Researcher: The target is a restriction endonuclease from Streptococcus, possibly one domain of it, and the binder is a 72-residue minibinder. Here are the two sequences.
Target: MDIGIRADGMTTSDFENFAIEIVKKKFKDNSLHGFKEGKDDGIDGIDDIASPSLVIQAKRWQVTKNHTTAVKLLKEEIDKIALTKEKDGWEADFNYVIITSMGLSPAGLKEIRDYADKIIPNAIPNDDYIIFSSTLTTLSQQKAYRDIFMNYGLLEKDITNVLKNGSIISVVGKTTVEIMEPF
Starting binder: SKKENYILVLKFRIFAYQYEAEGIDDVLDDVERLVDNGVDLDEKELEKIVRKHLKGQADKFLKAFRKWLKEN

Predicted complex (target, then binder):
């Protein structure tokens, strides 16, 4: 049983925005952005629509989702990105990041890696490009990522830091904080 | 052409992942195995694989796939 970060309770839209912020930090790609409605098959984030270097797919799945089905659907997403590459005439190599709220077994991870190596060679060069529930738990324990987790309600905000700025601000969510001042 | 068949196989797999029929996983497994072995699959070869595993459901699948291809 995984008792780490439970991102599967987020809306799909919030998870996609959260995923973009995680990947921007992890891969230091400030050009990475999402789409307002998330309509592009196989693409939830991209750094350059005409000639990307980084593409992401975010899947907010419940931790109870059937693992075999999840792996099958991720293979489908890989096929979709391969088709998009051909249709849009992407000239340069790109990296592909998969980020999901559920867990992946070692066998599932290997199956996805092997499939990507066949279909989009060099796009997933190591396991750092596949982010799943245990990865998110590990990142939440690192100072560099904690503000992202706090901003999306996955970790409790540090009340002491808020008080040191001379204001008492209730941490009830992003909406309440924005009424007083963006944080 | 080889590129046209590559794209056809990608589209075929994308359609087949969503299709509910007994034997569809066997179709997908055969396609993956043949691609892994370097076999260049055209529409005729894909149809053979579909008929092998879907049997009586094959015509319905192929009709739906061809319709889907016109839209995609």
């Amino acid at each position: 049983m995984d008792i780490g970060i439970r991102a599967d309770g987020m809306t799909t839209s919030d998870f996609e925005n959260f995923a973009i912020e995680i990947v921007k930090k992890k891969f230091k790609d400030n050009s990475l952005h999402g789409f307002k409605e998330g309509k592009d098959d196989g693409i939830d984030g991209i750094d350059d629509i005409a000639s990307p270097s980084l593409v992401i797919q975010a899947k907010r799945w419940q931790v109870t989702k059937n693992h075999t089905t999840a792996v099958k659907l991720l293979k489908e997403e890989i096929d979709k990105i391969a088709l998009t590459k051909e249709k849009d005439g992407w000239e340069a190599d790109f990296n592909y990041v998969i980020i999901t709220s559920m867990g992946l077994s070692p066998a599932g991870l290997k199956e996805i890696r092997d499939y990507a190596d066949k279909i989009i060679p060099n796009a997933i060069p190591n396991d750092d490009y596949i982010i799943f529930s245990s990865t998110l738990t590990t990142l939440s324990q690192q100072k560099a990522y904690r503000d992202i987790f706090m901003n999306y309600g996955l970790l409790e905000k540090d009340i002491t830091n808020v008080l040191k700025n001379g204001s008492i601000i209730s941490v009830v969510g992003k909406t309440t904080v924005e009424i007083m001042e963006p944080f | 052409s080889k590129k046209e068949n590559y794209i056809l196989v990608l589209k075929f797999r994308i359609f087949a992942y969503q299709y509910e029929a007994e034997g569809i996983d066997d179709v997908l497994d055969d396609v993956e195995r043949l691609v892994d072995n370097g076999v260049d699959l055209d529409e005729k070869e894909l149809e053979k694989i579909v008929r092998k595993h879907l049997k009586g459901q094959a015509d319905k699948f192929l009709k739906a796939f061809r319709k889907w291809l016109k839209e995609n």
How does the starting design sit?

Modeller: Its first two helices lie against target helices. On helix 1, the binder's Lys3 forms a salt bridge with the target's Glu86, and Tyr6 and Ile7 pack on that same residue. Leu10, Lys11 and Ile14 cover the target's Leu83, with Leu10 also reaching Ala82. Arg13 pairs with the target's Asp79 and hydrogen-bonds to Tyr115, while Tyr17 lies across Lys72, Lys75, Glu76 and Asp79. On helix 2, the binder's Asp25, Glu32 and Asp36 form salt bridges with target lysines 72, 75 and 118. All structures and binding outcomes here are computed, not measured; they are plausible, but remain predictions.

Researcher: The first candidate puts tyrosine in place of Arg13, phenylalanine in place of Leu28 and glutamine in place of Asn72. How does it fare?

Modeller: It is predicted to bind worse, so the parent sequence stays as it is. Arg13 holds the target's Asp79 and Tyr115, whereas Leu28 and Asn72 only graze Lys72 and Lys87. The model gives no trustworthy pose for the new side chains. One likely factor is that tyrosine has no positive charge to offer Asp79, but the three edits are not separated.

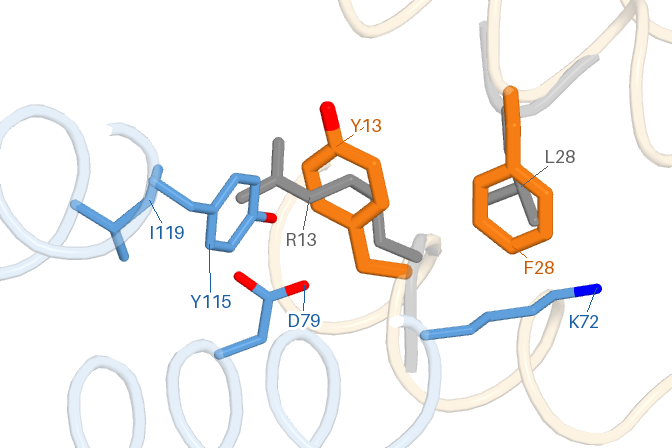
Tyrosine in place of Arg13 and phenylalanine in place of Leu28, laid onto the parent pose near the target's Lys72, Asp79, Tyr115 and Ile119; old side chains are gray, new ones orange and target residues blue. Throughout, dashed lines are the polar contacts of just the one model drawn; the text follows the consensus of the predictions, so the two can differ.

Researcher: Next, from the same parent: valine in place of Lys3, lysine in place of Ile14 and glycine in place of Glu32. What changes?

Modeller: Predicted affinity falls, and the edits are dropped. Lys3 and Glu32 both supply salt bridges, to the target's Glu86 and to Lys75 and Lys118, while Ile14 packs on Asp79, Lys80 and Leu83. The variant's own contacts can't be read with confidence. Valine and glycine carry no charge to replace those pairs, which probably hurts, though the share of each edit is unknown.

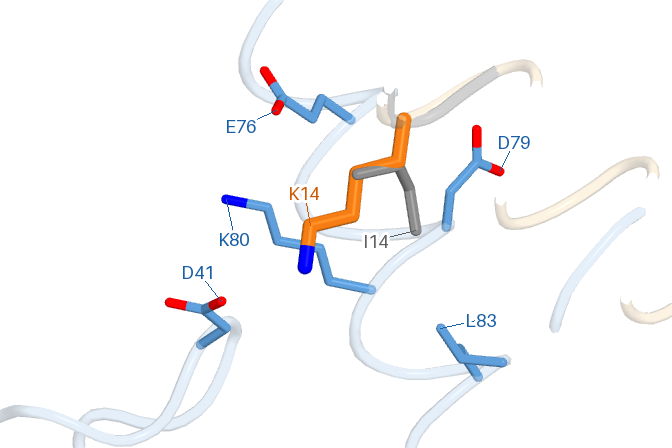
Lysine in place of Ile14, laid onto the parent pose near the target's Asp79, Lys80 and Leu83.

Researcher: What about alanine in place of Arg13, tyrosine in place of Leu28 and asparagine in place of Asp36?

Modeller: Computed binding goes down, leaving the parent sequence unchanged. Arg13 loses its charged side chain, and with it the means to pair with the target's Asp79. Asp36, on helix 2, packs on and pairs with the target's Lys118; asparagine is similar in size but neutral. Losing charge at both positions may explain the drop, though the new interface is not reliably modelled.

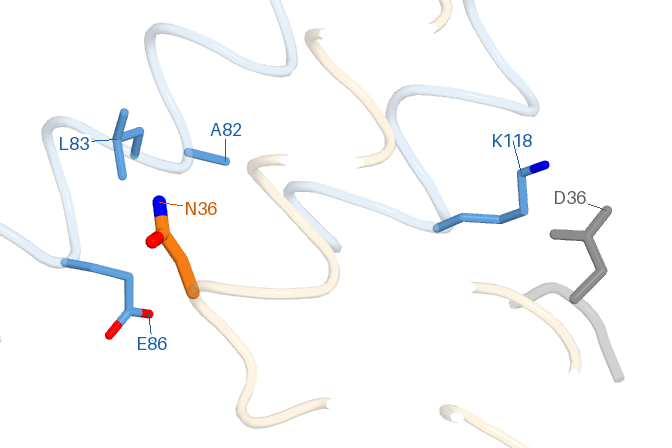
Asparagine in place of Asp36, laid onto the parent pose near the target's Lys118.

Researcher: A gentler set, then: leucine in place of Ile7, histidine in place of Arg13 and phenylalanine in place of Leu28?

Modeller: This candidate, too, is predicted to bind worse and is set aside. Ile7 rests on the target's Glu86, and leucine keeps its greasy character. Histidine is shorter than arginine and mostly uncharged at neutral pH, so it is probably a poor stand-in opposite Asp79. No confident contacts emerge for the variant, and the edits can't be told apart.

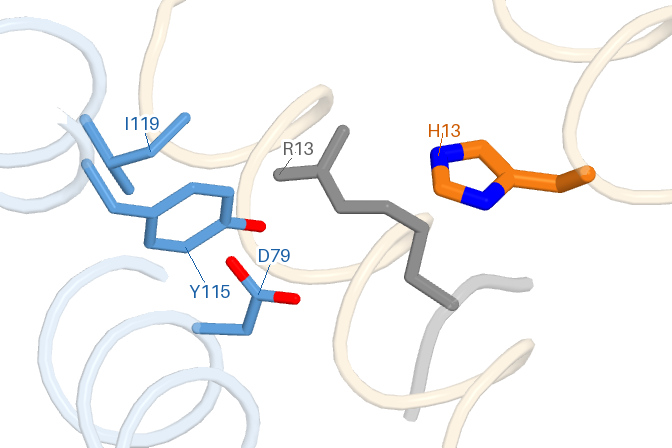
Histidine in place of Arg13, laid onto the parent pose near the target's Asp79, Tyr115 and Ile119.

Researcher: Now a single edit: methionine in place of Ile14. Does that position tolerate it?

Modeller: Not according to the model: predicted affinity is lower, and Ile14 remains. That isoleucine sits mid-helix 1 against the target's Asp79, Lys80 and Leu83. Because nothing else changes, the loss belongs to this edit. Methionine is also nonpolar and of similar size, so the contacts offer no clear reason, especially as the new pose is uncertain.

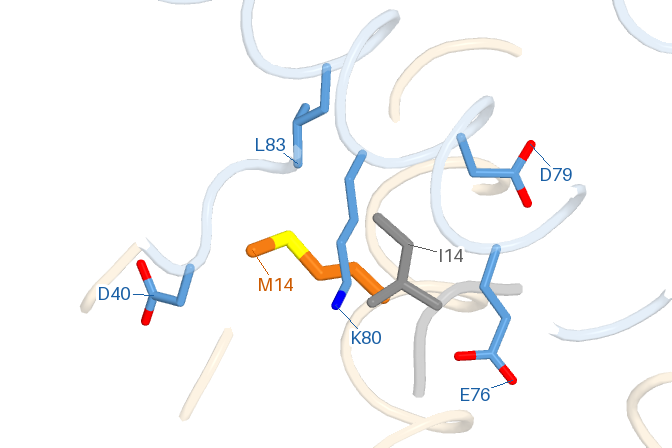
Methionine in place of Ile14 near the target's Asp79, Lys80 and Leu83.

Researcher: The next candidate combines methionine in place of Arg13, glycine in place of Tyr17 and leucine in place of Asp25. What happens?

Modeller: Predicted affinity drops, so none of the three is kept. Arg13 and Tyr17 both engage the target's Asp79, and Tyr17 also covers Lys72, Lys75 and Glu76. Asp25, at the start of helix 2, pairs with Lys72. Glycine has no side chain to cover what tyrosine covers, a likely contributor among several. The model settles on no dependable arrangement for the replacements.

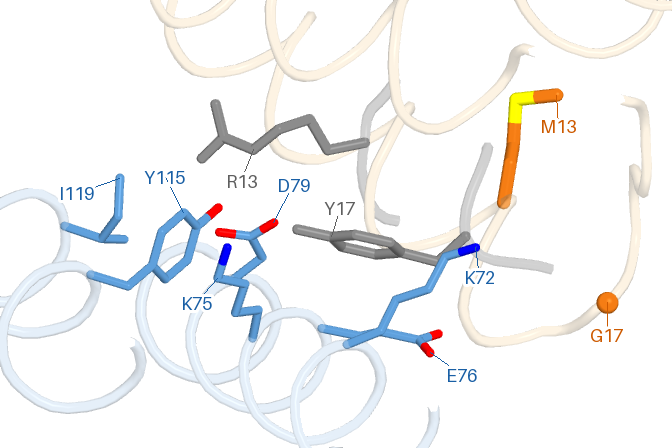
Glycine in place of Tyr17 and methionine in place of Arg13, laid onto the parent pose near the target's Lys72, Lys75, Glu76, Asp79 and Tyr115.

Researcher: Back to helix 2, with one edit: methionine in place of Asp36. It gives up a charge facing Lys118. Is that costly?

Modeller: No, this candidate is predicted to bind far better, and it becomes the new parent sequence. Asp36 has a salt bridge to the target's Lys118; Met36 gives that up but packs on Asp114, Tyr115 and Lys118. The longer, nonpolar side chain probably gains more from covering this patch than the charge pair provided. Elsewhere, Tyr17 and Gln18 lose hydrogen bonds to Asp79 and Glu76, so the improvement comes despite some losses.

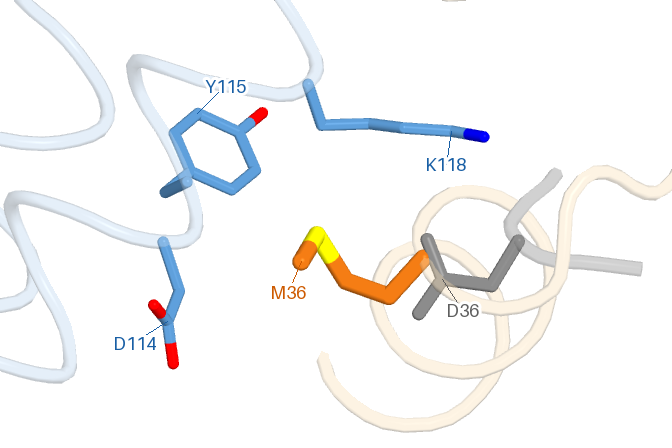
Methionine in place of Asp36 near the target's Asp114, Tyr115 and Lys118.

Researcher: With Met36 in place, try glutamate for Lys3, tyrosine for Ile14 and tyrosine for Gly38.

Modeller: Computed binding goes down by a large margin, and the parent sequence keeps its residues. Glu3 no longer holds the target's Glu86, as expected when two negative charges meet. Tyr14 still packs on Lys80 and Leu83 but trades Asp79 for Asp41, while Tyr38, in the loop after helix 2, merely brushes Lys118, as glycine did. Tyr17 regains its hydrogen bond to Asp79, yet that doesn't rescue the candidate.

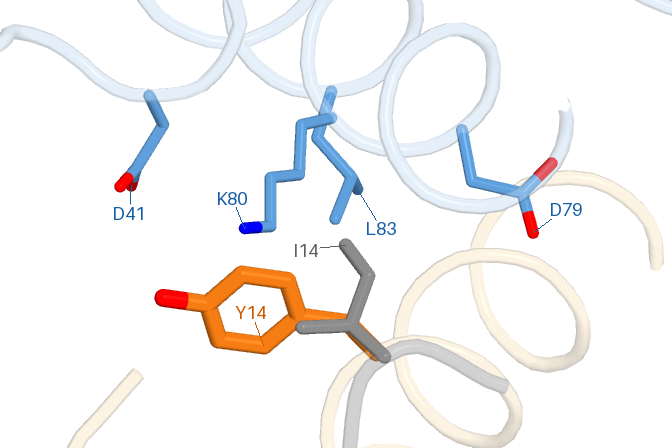
Tyrosine in place of Ile14 near the target's Asp41, Asp79, Lys80 and Leu83.

Researcher: What if Lys3 keeps its charge as arginine, with serine in place of Asp25 and lysine in place of Met36?

Modeller: It is predicted to bind much worse, and Met36 stays in the parent sequence. Met36 packs on the target's Asp114, Tyr115 and Lys118; a lysine there brings a positive charge close to Lys118, a plausible source of trouble. Asp25 now makes only slight contact with Lys72. With no clear pose and three edits together, the result does not show that arginine fails at position 3.

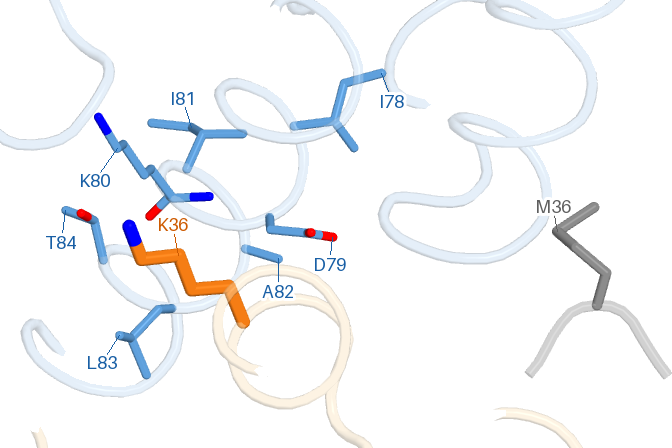
Lysine in place of Met36, laid onto the parent pose with the target's Asp79, Ala82 and Leu83 among the residues drawn.

Researcher: Consider helix 2 away from the main contacts: lysine in place of Asp29, glutamate in place of Asp30 and threonine in place of Val35.

Modeller: Predicted affinity rises, and all three edits join the parent sequence. Neither residue 29 nor residue 30 touches the target before or after, and Thr35 grazes Lys118 and Ile119 just as valine did. The one recorded gain is at Tyr17, which again hydrogen-bonds to the target's Asp79. How these edits bring that about isn't visible in the contacts, and credit can't be divided among them.

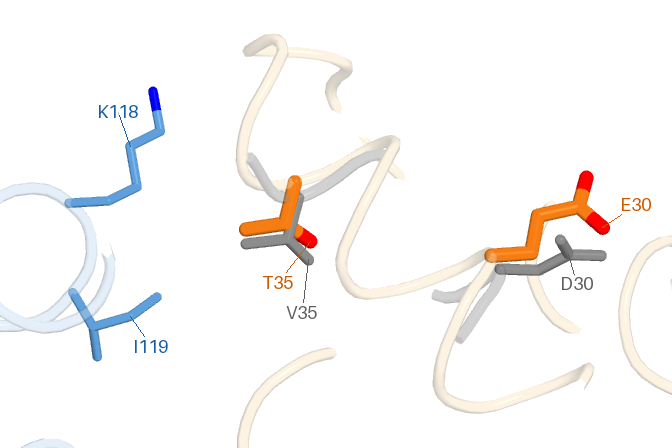
Threonine in place of Val35 and glutamate in place of Asp30 near the target's Lys118 and Ile119.

Researcher: Another set off the interface: aspartate in place of Glu22, lysine in place of Leu34 and glutamate in place of Asn37?

Modeller: The candidate is predicted to bind better, so these edits are carried forward too. Position 22 lies in the loop before helix 2, and 34 and 37 are on that helix; none has a steady target contact in either version. Two of the edits add charged side chains, which may suit surface exposed to water, but the contacts themselves don't explain the gain.

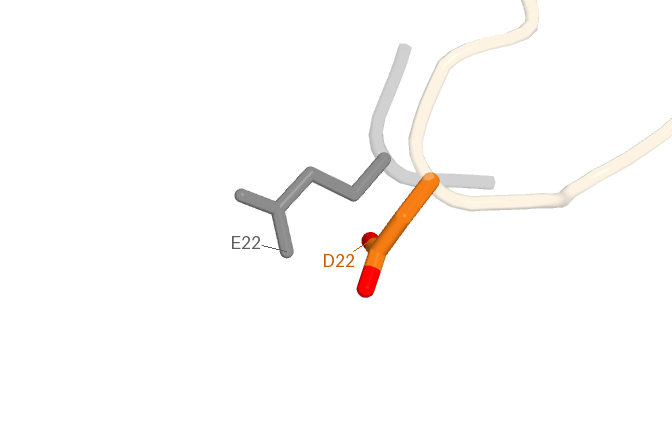
Aspartate in place of Glu22, with no target residue close enough to be drawn.

Researcher: Does Asp25 do better as phenylalanine, alongside isoleucine for Val31 and glutamate for Lys67?

Modeller: Computed binding falls sharply, and the parent sequence is retained. Phe25 only skims the target's Lys72, as aspartate does, but it has no negative charge to offer that lysine. Positions 31 and 67 stay clear of the target. Tyr17 also loses its packing on Asp79, which fits a weaker interface without showing which edit is responsible.

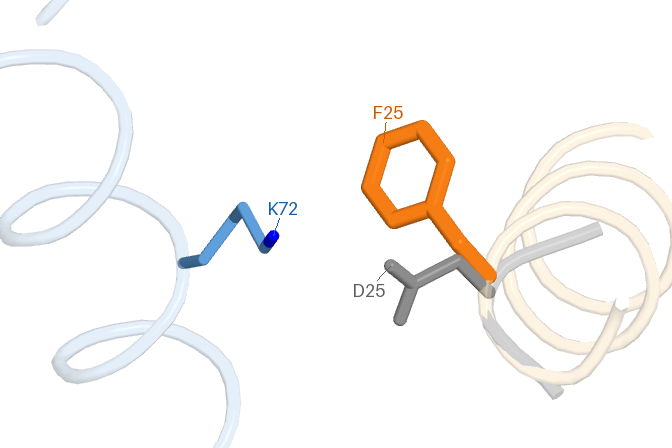
Phenylalanine in place of Asp25 near the target's Lys72.

Researcher: And isoleucine in place of Arg13, valine in place of Ile14 and lysine in place of Asp25?

Modeller: Predicted affinity is far lower, so the parent sequence doesn't change. Arg13 still bridges to the target's Asp79 and hydrogen-bonds to Tyr115; isoleucine can offer neither interaction, probably a serious loss. Valine is a smaller version of Ile14, and Lys25 puts a positive charge near Lys72. The variant's pose is too uncertain to apportion the damage.

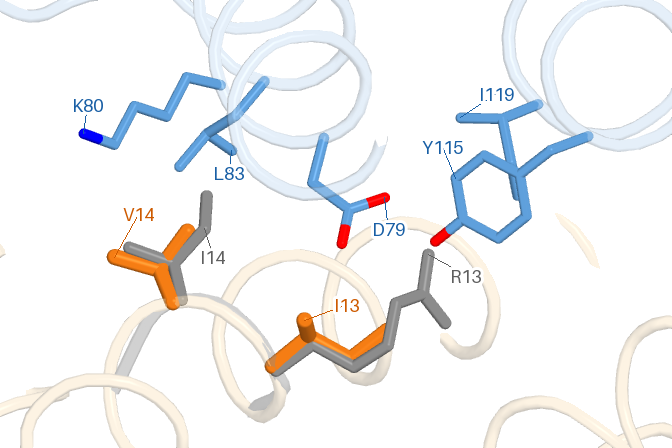
Isoleucine in place of Arg13 and valine in place of Ile14, laid onto the parent pose near the target's Asp79, Lys80, Leu83 and Tyr115.

Researcher: Next, asparagine in place of Tyr6, valine back in place of Thr35 and aspartate back in place of Met36.

Modeller: This one is predicted to bind far worse, and the edits are rejected. Tyr6 packs on the target's Glu86 and hydrogen-bonds to the backbone of Ile119, while Met36 covers Asp114, Tyr115 and Lys118. Asparagine is smaller and not aromatic, and aspartate gives up methionine's nonpolar surface. Those losses of packing may account for the fall, but no sound pose confirms it.

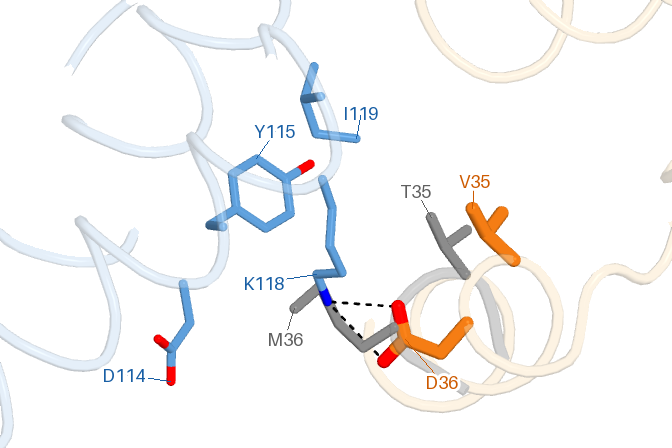
Aspartate in place of Met36 and valine in place of Thr35 near the target's Asp114, Tyr115, Lys118 and Ile119.

Researcher: A small edit by itself: valine in place of Ile24?

Modeller: Predicted affinity is essentially unchanged, and the parent sequence keeps Ile24. This residue, near the start of helix 2, has no steady contact with the target, and neither does valine. A slight trim of a nonpolar side chain away from the interface would be expected to matter little.

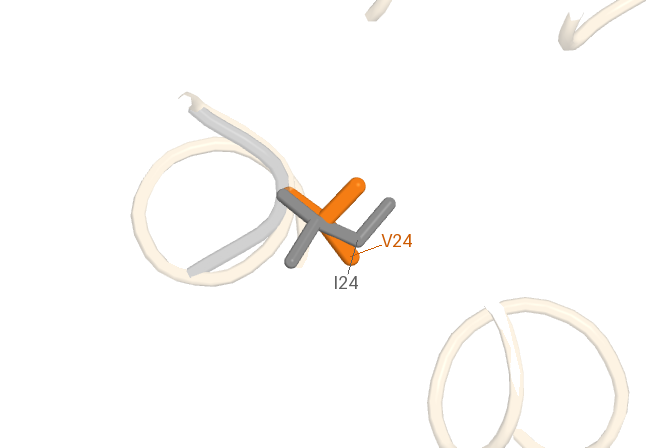
Valine in place of Ile24, with no target residue close enough to be drawn.

Researcher: What about histidine in place of Tyr6, alanine in place of Tyr17 and methionine in place of Glu32?

Modeller: Predicted affinity falls steeply, and the parent sequence stands. Tyr6 reaches the target's Glu86 and Ile119, Tyr17 packs on Glu76 and Asp79, and Glu32 pairs with Lys75 despite sitting close to the like-charged Glu111. Alanine is too small to replace tyrosine's contacts, likely part of the problem. The replacements have no reliable placement, so their separate effects stay unknown.

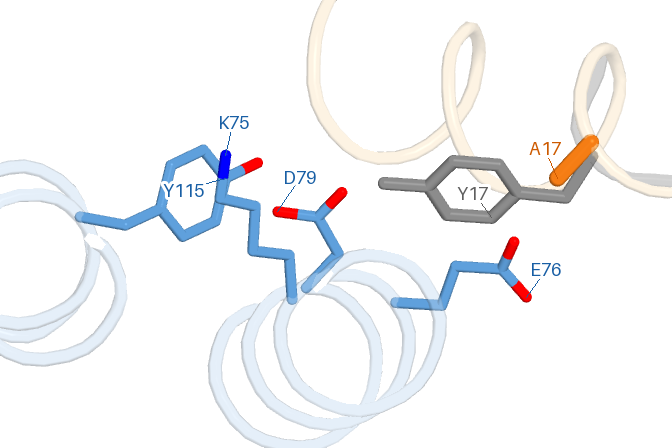
Alanine in place of Tyr17, laid onto the parent pose near the target's Lys75, Glu76, Asp79 and Tyr115.

Researcher: Which sequence is the overall best, and what does this target want from a binder?

Modeller: The best is the parent sequence carrying methionine at 36 plus the two sets of edits at 29, 30 and 35 and at 22, 34 and 37. It is predicted to bind far better than the starting design.
Final binder: SKKENYILVLKFRIFAYQYEADGIDDVLKEVERKTMEGVDLDEKELEKIVRKHLKGQADKFLKAFRKWLKEN

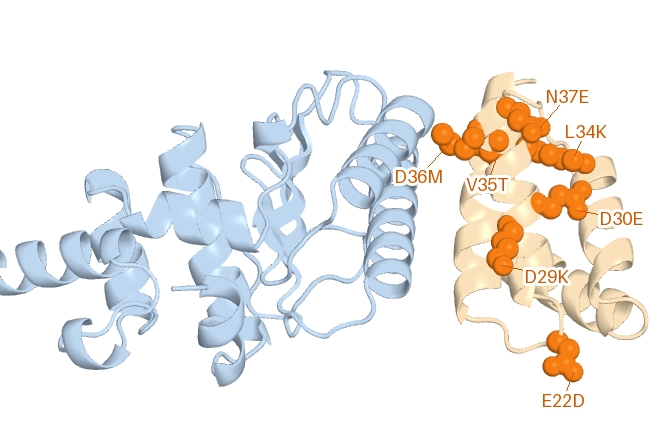
The whole final complex, with the target in pale blue, the binder in pale orange and the side chains that differ from the start as orange spheres.

Modeller: The predictions favor a helix 1 with mixed chemistry. Position 13 wants arginine, facing the target's Asp79 and Tyr115: tyrosine, alanine, histidine, methionine and isoleucine all appear in losing candidates, though always with other edits. Position 14 favors isoleucine against Leu83; methionine loses on its own, and lysine, tyrosine and valine lose in company. Keep tyrosines at 6 and 17, and a positive charge at 3 opposite Glu86, with lysine the safer choice.

On helix 2, position 36 wants a nonpolar side chain: methionine wins alone, while candidates with asparagine, lysine or a return to aspartate lose. Glutamate at 32 suits Lys75, and aspartate at 25 is best left alone, though both lessons rest on combined edits. Avoid stripping charge or bulk from these contact positions. Away from the contacts, edits can still help, but here the contacts don't say why, so those gains are harder to turn into a rule.